User: The target is a bacterial HhH-GPD domain-containing protein: MYPRIFKLKFPRVEIAHWTDRYSYTGGDHPLEKLGAAARDRGYLRPTEFLALCRWKTARTVKQCSSNSAQQIQDATQLAFSTGDDRAKIGILRLLAGVDWATASVVLHFCDRQPYPILDFRALWSLGSKQPSSYTFDFWWAYTTFIRQLAGSTGHSMRTIDRALWQYSKEHQPPRRRGVGCRG

The starting binder is a nanobody: QVQLVESGGALVQPGGSLRLSCAASGFTFSTYPMRWYRQAPGKEREWVATITSSSIIKAYEDSVKGRFTISRDDARNTVYLQMNSLKPEDTAVYYCAKPHTRGGRLLPTASWGQGTQVTVSS

Structure prediction before any mutation:
């Protein structure tokens, strides 16, 4: 792990300020309640799974809806019950429509251990380019950094995610058309 | 009494194949996911593969993906690990595992077999 991959673009004391400005449509309180229920039960029901997918992006909802109830229950039950982080995110990514970013949302709201959400705005607020493809090592470096930030500041994963997203929303330049895809 | 008995481990050349079996008894096998782990000398036990009770989800650790296949036969209460294209780094004791439950919920802890030795020697 290289110690300087990530660096917060704003002072840590401003985390609460950026969180308070959080403007993502629909908010996230229903997802927190949904996640707590799934955490207690040990797996996601289809409607809960689809709600998480839709919250993250409408683009893959059709693929996410093609998973059977049994596929969703089996994959999430295994992912939430293992102690192996490679298994957690790898198992979730077997579900149709679930990439690294969507798998990170599922873990963020539903797992008993704390996980951040992989998002291009969050990465930008940490001074990081979105890689062309995610790897476990990148995800784990990101997860470890955010866990350390949470521990040192006393903020929850949800609070930090809101702050990172909102700071980027207000400060990140729009992506340029014709240069190539960037997150 | 939960019992898990692994078999099929052997000495093989690199590039060879083996099929491991894990015979299970003492629980309703068809309702549980089953896992394979391995432990090389001086290393921590590491996850290799998992199969759900329905066999709909089969998940693999990255280093074995495409080479190993997990399967189950519920009529025989047996989980299998087909290992192809074996490499020296696959040398380990291989264990099958049945997750523990509490109130119907799967736990990260498990019941383990005694293991079967796989040695891949150049």
């Amino acid at each position: 792990m290289y110690p300087r991959i990530f660096k917060l673009k704003f002072p840590r004391v401003e985390i609460a300020h950026w969180t308070d400005r959080y403007s993502y449509t629909g908010g996230d309180h229903p997802l927190e309640k949904l996640g707590a229920a799934a955490r207690d039960r040990g797996y996601l029901r289809p409607t809960e799974f689809l709600a998480l997918c839709r919250w993250k992006t409408a683009r893959t909802v059709k693929q996410c809806s093609s998973n059977s109830a049994q596929q969703i229950q089996d994959a999430t039950q295994l992912a939430f019950s293992t102690g192996d982080d490679r298994a957690k995110i790898g198992i979730l990514r077997l579900l149709a429509g679930v990439d690294w970013a969507t798998a990170s949302v599922v873990l963020h709201f539903c797992d008993r251990q704390p996980y951040p959400i992989l998002d291009f705005r969050a990465l930008w607020s940490l001074g990081s380019k979105q890689p062309s493809s995610y790897t476990f090592d990148f995800w784990w470096a990101y997860t470890t950094f955010i866990r350390q930030l949470a521990g040192s500041t006393g903020h929850s994963m949800r609070t930090i995610d809101r702050a990172l997203w909102q700071y980027s929303k207000e400060h990140q330049p729009p992506r340029r058309r014709g240069v190539g895809c960037r997150g | 009494q939960v019992q898990l008995v692994e078999s099929g481990g052997a000495l093989v050349q690199p590039g060879g194949s083996l099929r491991l079996s894990c015979a299970a008894s003492g629980f309703t096998f068809s309702t549980y996911p089953m896992r394979w782990y391995r432990q090389a000398p001086g290393k921590e036990r590491e996850w290799v593969a998992t199969i759900t009770s329905s066999s709909i989800i089969k998940a693999y650790e990255d280093s074995v993906k495409g080479r190993f296949t997990i399967s189950r036969d519920d009529a025989r209460n047996t989980v299998y690990l087909q290992m192809n294209s074996l490499k020296p780094e696959d040398t380990a004791v291989y264990y099958c595992a049945k997750p523990h439950t509490r109130g119907g919920r799967l736990l990260p802890t498990a019941s383990w077999g005694q293991g079967t030795q796989v040695t891949v020697s150049s």

Where do they meet?

Model: The site is mostly helical. The binder's CDR1 and CDR2 cover target Q70 to L78, with CDR2 also reaching I91. Framework W47 rests on target D84 and A87, while CDR3 lies by target Q77, S81, R39 and R112. Numbering is sequential along each chain, not by an antibody scheme. Every structure and binding effect described here is a computational prediction, not a measurement.

User: What does T50→A do as a first step?

Model: T50, in the binder's CDR2, lies against target L78. The variant is a better predicted binder and becomes the current lead. A50 still touches L78, while binder R105 trades a hydrogen bond to the target's R39 backbone for contact with G42. A small nonpolar group may suit the leucine better than threonine does.

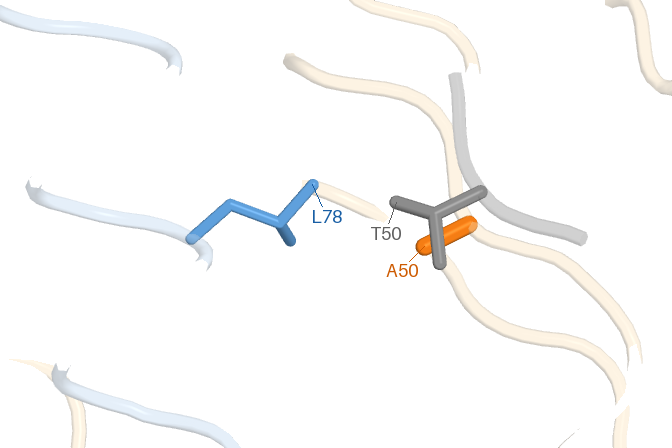
T50→A beside target L78, with the old side chain gray, the new one orange and target residues blue. These views use one predicted model apiece and draw its polar contacts as dashes; the discussion ignores those that don't recur across predictions.

User: What about I56→V with P108→E?

Model: I56 in CDR2 contacts target Q70 and Q71, and P108 in CDR3 only grazes target S81, T82 and G83. The pair is about level by the score, so neither is kept. V56 holds the same contacts, E108 meets T82 and G83 and bonds backbone to backbone with S81, and binder S54 reaches Q70. The added contacts bring no evident benefit.

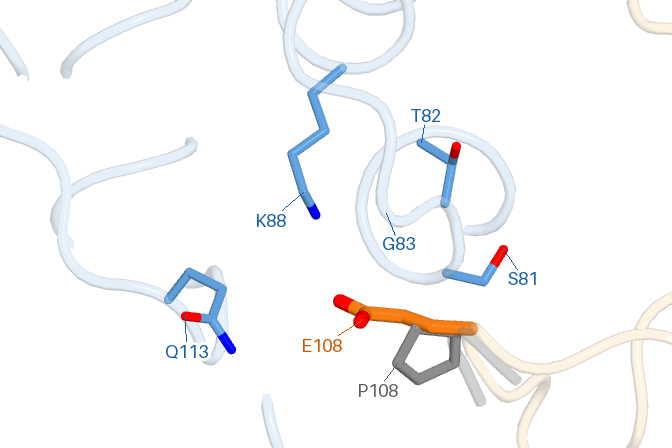
P108→E near target S81, T82 and G83.

User: How does P33→I with T52→R fare?

Model: P33 in CDR1 and T52 in CDR2 both touch target L78, and T52 hydrogen-bonds to target D74. This variant is far less likely to bind, by the model, and is dropped. It has no reliable placement. Larger side chains may crowd the helix, but neither substitution can be blamed alone.

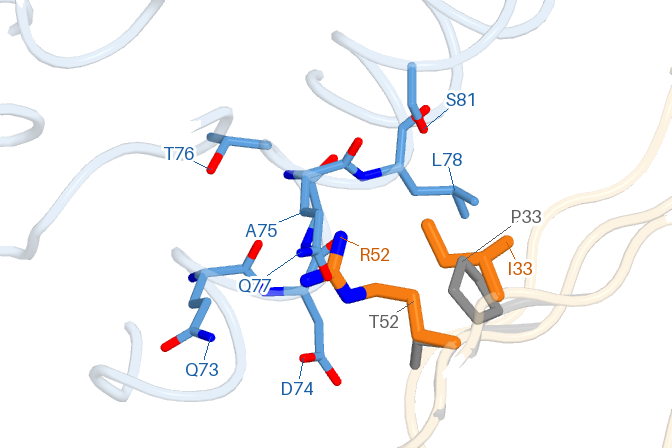
P33→I and T52→R laid onto the earlier pose, near target D74, Q77 and L78.

User: And P33→V with R35→S?

Model: In CDR1, P33 sits on target L78, and R35 hydrogen-bonds to both the backbone and side chain of target S81. The result is a far poorer predicted binder, so the current lead stays. The model settles on no convincing complex. Serine is probably too short for arginine's bonds, though losing proline could also matter.

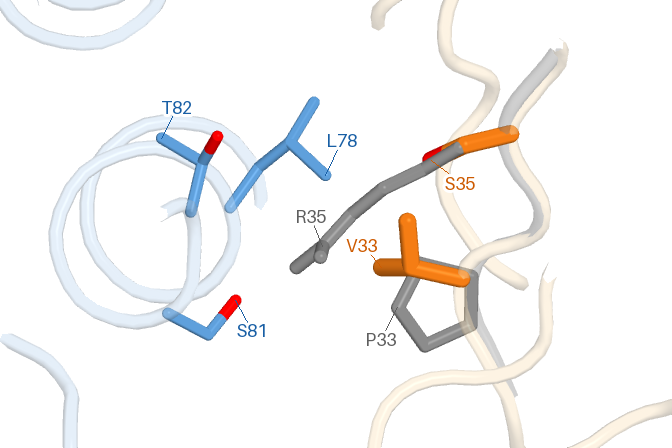
P33→V and R35→S overlaid on the earlier pose, with target L78, S81 and T82.

User: What happens with I57→T and R105→G?

Model: I57 in CDR2 rests against target D74 and A75. R105 in CDR3 touches target R41 and G42, close to the likewise positive R112. By the score the variant is far inferior, and it is discarded. Its binding geometry is uncertain. Both substitutions remove packing surface, and glycine may loosen the loop.

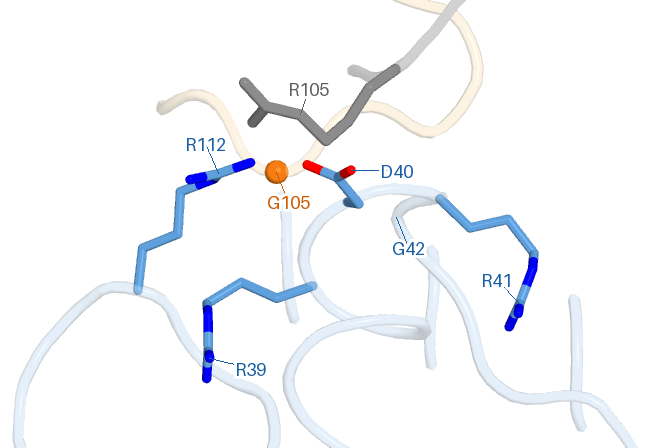
R105→G placed on the earlier pose, by target R41, G42 and R112.

User: What about I57→L alone?

Model: This alters the same isoleucine over target D74 and A75. The variant is a poorer predicted binder and is not kept. L57 touches target A75 and L94. Binder R35, Y37 and R105 gain contacts, but binder A50 leaves target L78, T52 loses its bond to target D74, and R105 leaves target G42. Leucine's different branching seems to shift the interface.

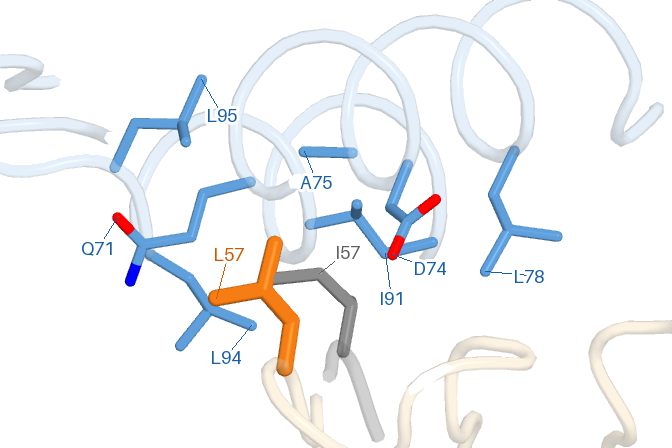
I57→L among target D74, A75, L78 and L94.

User: How does R105→E turn out?

Model: Binder R105 lies along target R41 and G42, near R112. With glutamate the design is less likely to bind, by the model, so arginine stays. E105 forms a salt bridge with R112 but gives up R41 and G42, suggesting that this packing is worth more than the charge pairing.

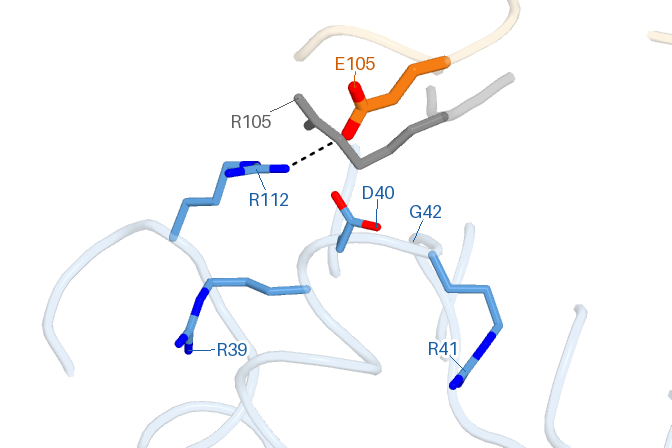
R105→E with target R41, G42 and R112.

User: And R105→D together with P108→K?

Model: Binder R105 contacts target R41 and G42, while P108 skims target S81 to G83. This pair is far inferior by the score and is set aside. No dependable structure emerges. Short aspartate might forfeit arginine's packing, but lysine's share cannot be separated.

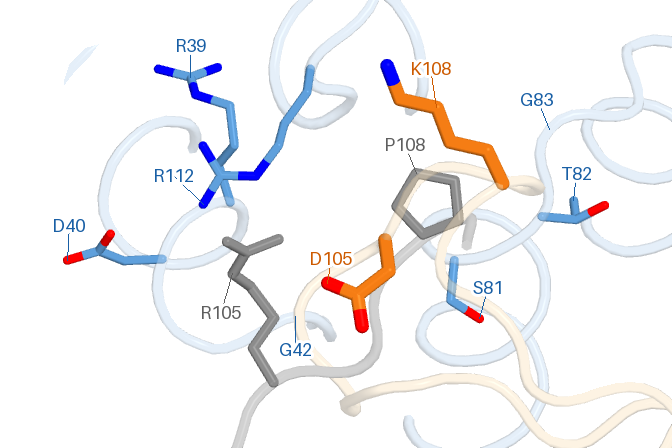
R105→D and P108→K on the earlier pose, near target G42, R112 and S81 to G83.

User: What does S54→T do?

Model: S54 in CDR2 hydrogen-bonds to target D74. Threonine makes the design more likely to bind, by the model, and joins A50 in the current lead. T54 keeps the bond and also touches target Q70, so its extra methyl group probably adds packing without displacing the hydroxyl.

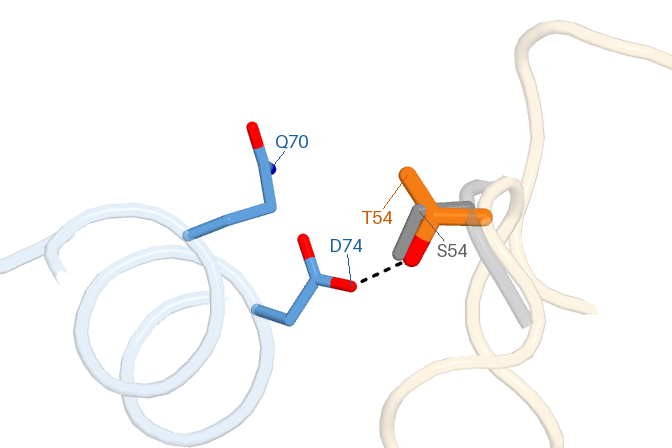
S54→T beside target Q70 and D74.

User: How about a step combining T52→S and P108→I?

Model: Binder T52 bonds to target D74 and touches L78, while P108 has little hold on target S81 to G83. The combination is superior by the score, and both substitutions enter the current lead. S52 keeps D74 but leaves L78, and I108 settles against S81 and T82. Binder I57 now reaches L78, and binder R35 bonds to that leucine's backbone. A smaller hydroxyl residue may allow closer seating, or isoleucine may fill a gap; neither is isolated here.

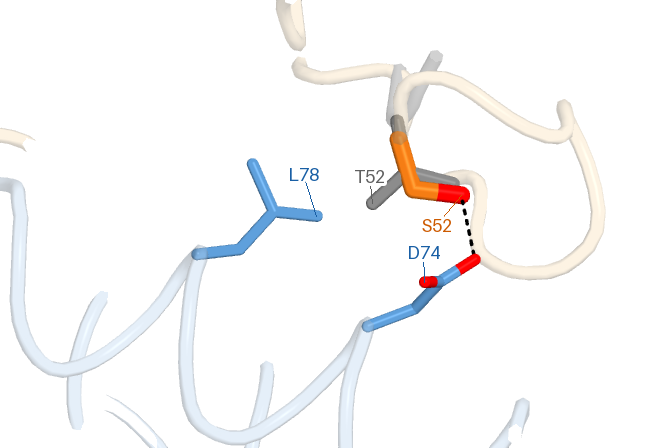
T52→S beside target D74 and L78.

User: What comes of R105→K?

Model: The binder's arginine still rests on target R41 and G42. Predicted binding is essentially unchanged, and R105 is retained. Lysine makes the same contacts and also sits near target R112, so another long, positive side chain appears to serve.

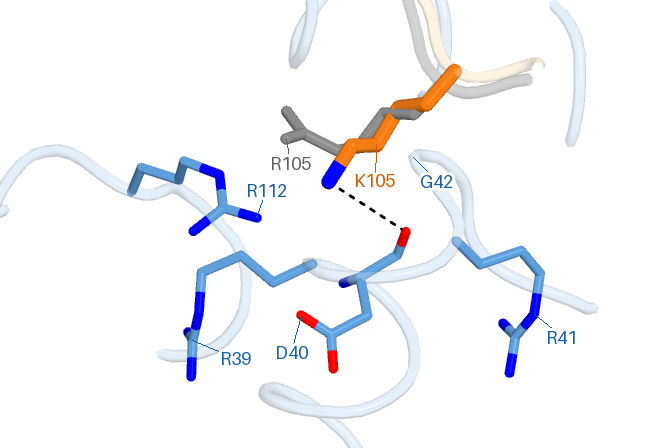
R105→K near target R41, G42 and R112.

User: And S52→R with I56→V?

Model: Binder S52 bonds to target D74, and I56 lies on target Q70 and Q71. By the model, this variant is far less likely to bind, and it is dropped. It cannot be placed with confidence. Arginine is the likelier cause, since V56 is tolerated in an earlier pair and both R52 variants fare badly. Its bulk may outweigh any attraction to D74.

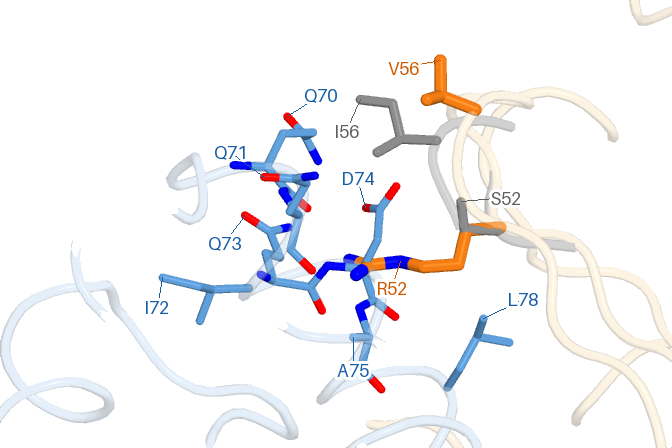
S52→R and I56→V laid onto the earlier pose, with target Q70, Q71, D74 and L78.

User: What about I108→Q?

Model: Binder I108 touches target S81 and T82. The variant is a comparable predicted binder, so the current lead stands. Q108 keeps both contacts and hydrogen-bonds to target D111 and the F80 backbone. Binder R35 and Y37 also gain bonds, while I57 leaves target L78. That loss, or the cost of taking polar groups out of water, may cancel the gains.

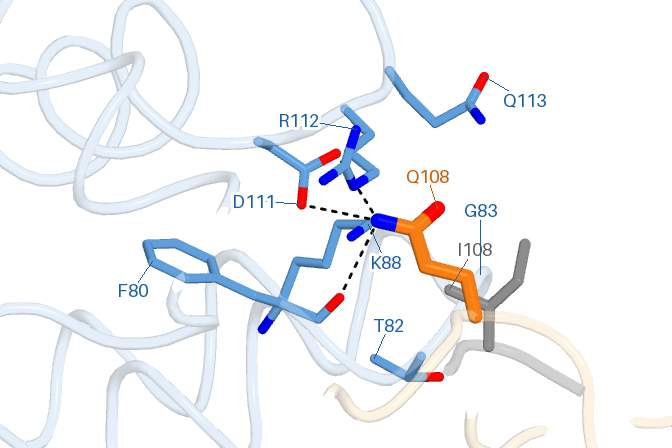
I108→Q by target F80, T82 and D111.

User: How does T54→Y with I108→E do?

Model: Binder T54 bonds to target D74 and touches Q70, and I108 covers target S81 and T82. The pair is inferior by the score and is not adopted. Y54 finds no stable contact, and E108 shifts to target T82 and G83. Losing the D74 bond is a plausible cause, though glutamate may contribute.

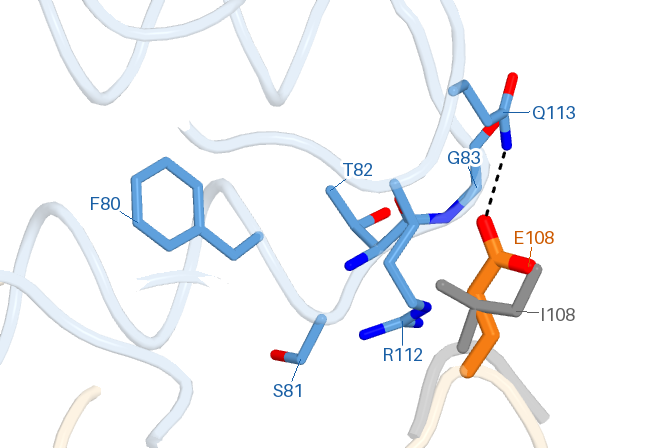
I108→E near target S81, T82 and G83.

User: What does I56→V do by itself?

Model: Binder I56 contacts target Q70 and Q71. The design is about as likely to bind, by the model, and isoleucine stays. Valine reaches both glutamines, so the extra carbon seems dispensable.

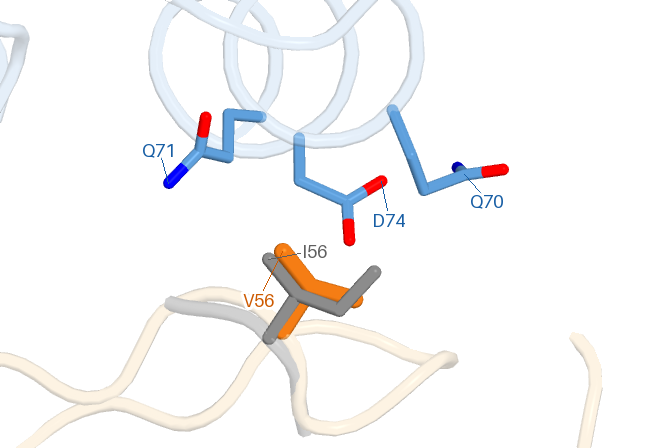
I56→V with target Q70, Q71 and D74.

User: Which design is best overall?

Model: The one carrying T50→A, T52→S, S54→T and P108→I is a far better predicted binder than the start, with a confidently modelled interface. Its sequence is: QVQLVESGGALVQPGGSLRLSCAASGFTFSTYPMRWYRQAPGKEREWVAAISSTSIIKAYEDSVKGRFTISRDDARNTVYLQMNSLKPEDTAVYYCAKPHTRGGRLLITASWGQGTQVTVSS

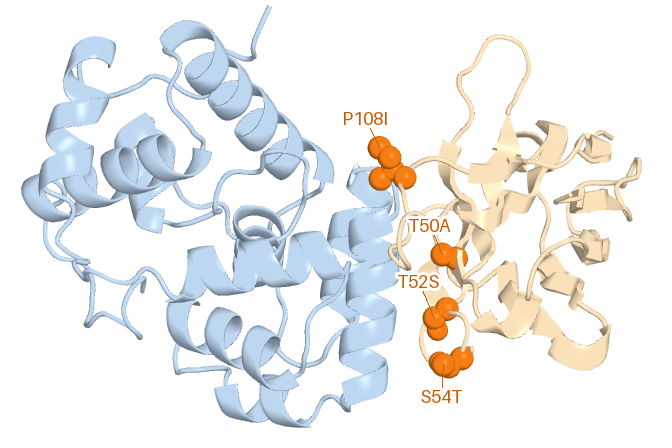
The final complex, with the target pale blue, the binder pale orange and side chains that differ from the start as orange spheres.

User: What does this target want from a binder?

Model: The predictions favor compact nonpolar packing around target L78, from binder P33, A50 and I57, and small hydroxyl residues at binder 52 and 54 that bond to target D74. Binder R35 supplies hydrogen bonds to target L78 and S81. Binder W47, A59 and L106 add packing, though no step tests them.

At binder 105, the model prefers arginine or lysine against target R41 and G42, despite the nearby R112. Isoleucine and valine serve alike at binder 56, as do isoleucine and glutamine at 108.

The predictions argue against leucine at 57 and glutamate at 105. Less certainly, because these come in pairs, they disfavor bulky residues at 52 or 54, threonine at 57, glycine or aspartate at 105, lysine at 108, and replacing P33 or R35. They favor preserving the close fit over adding a salt bridge or hydrogen bond at its expense.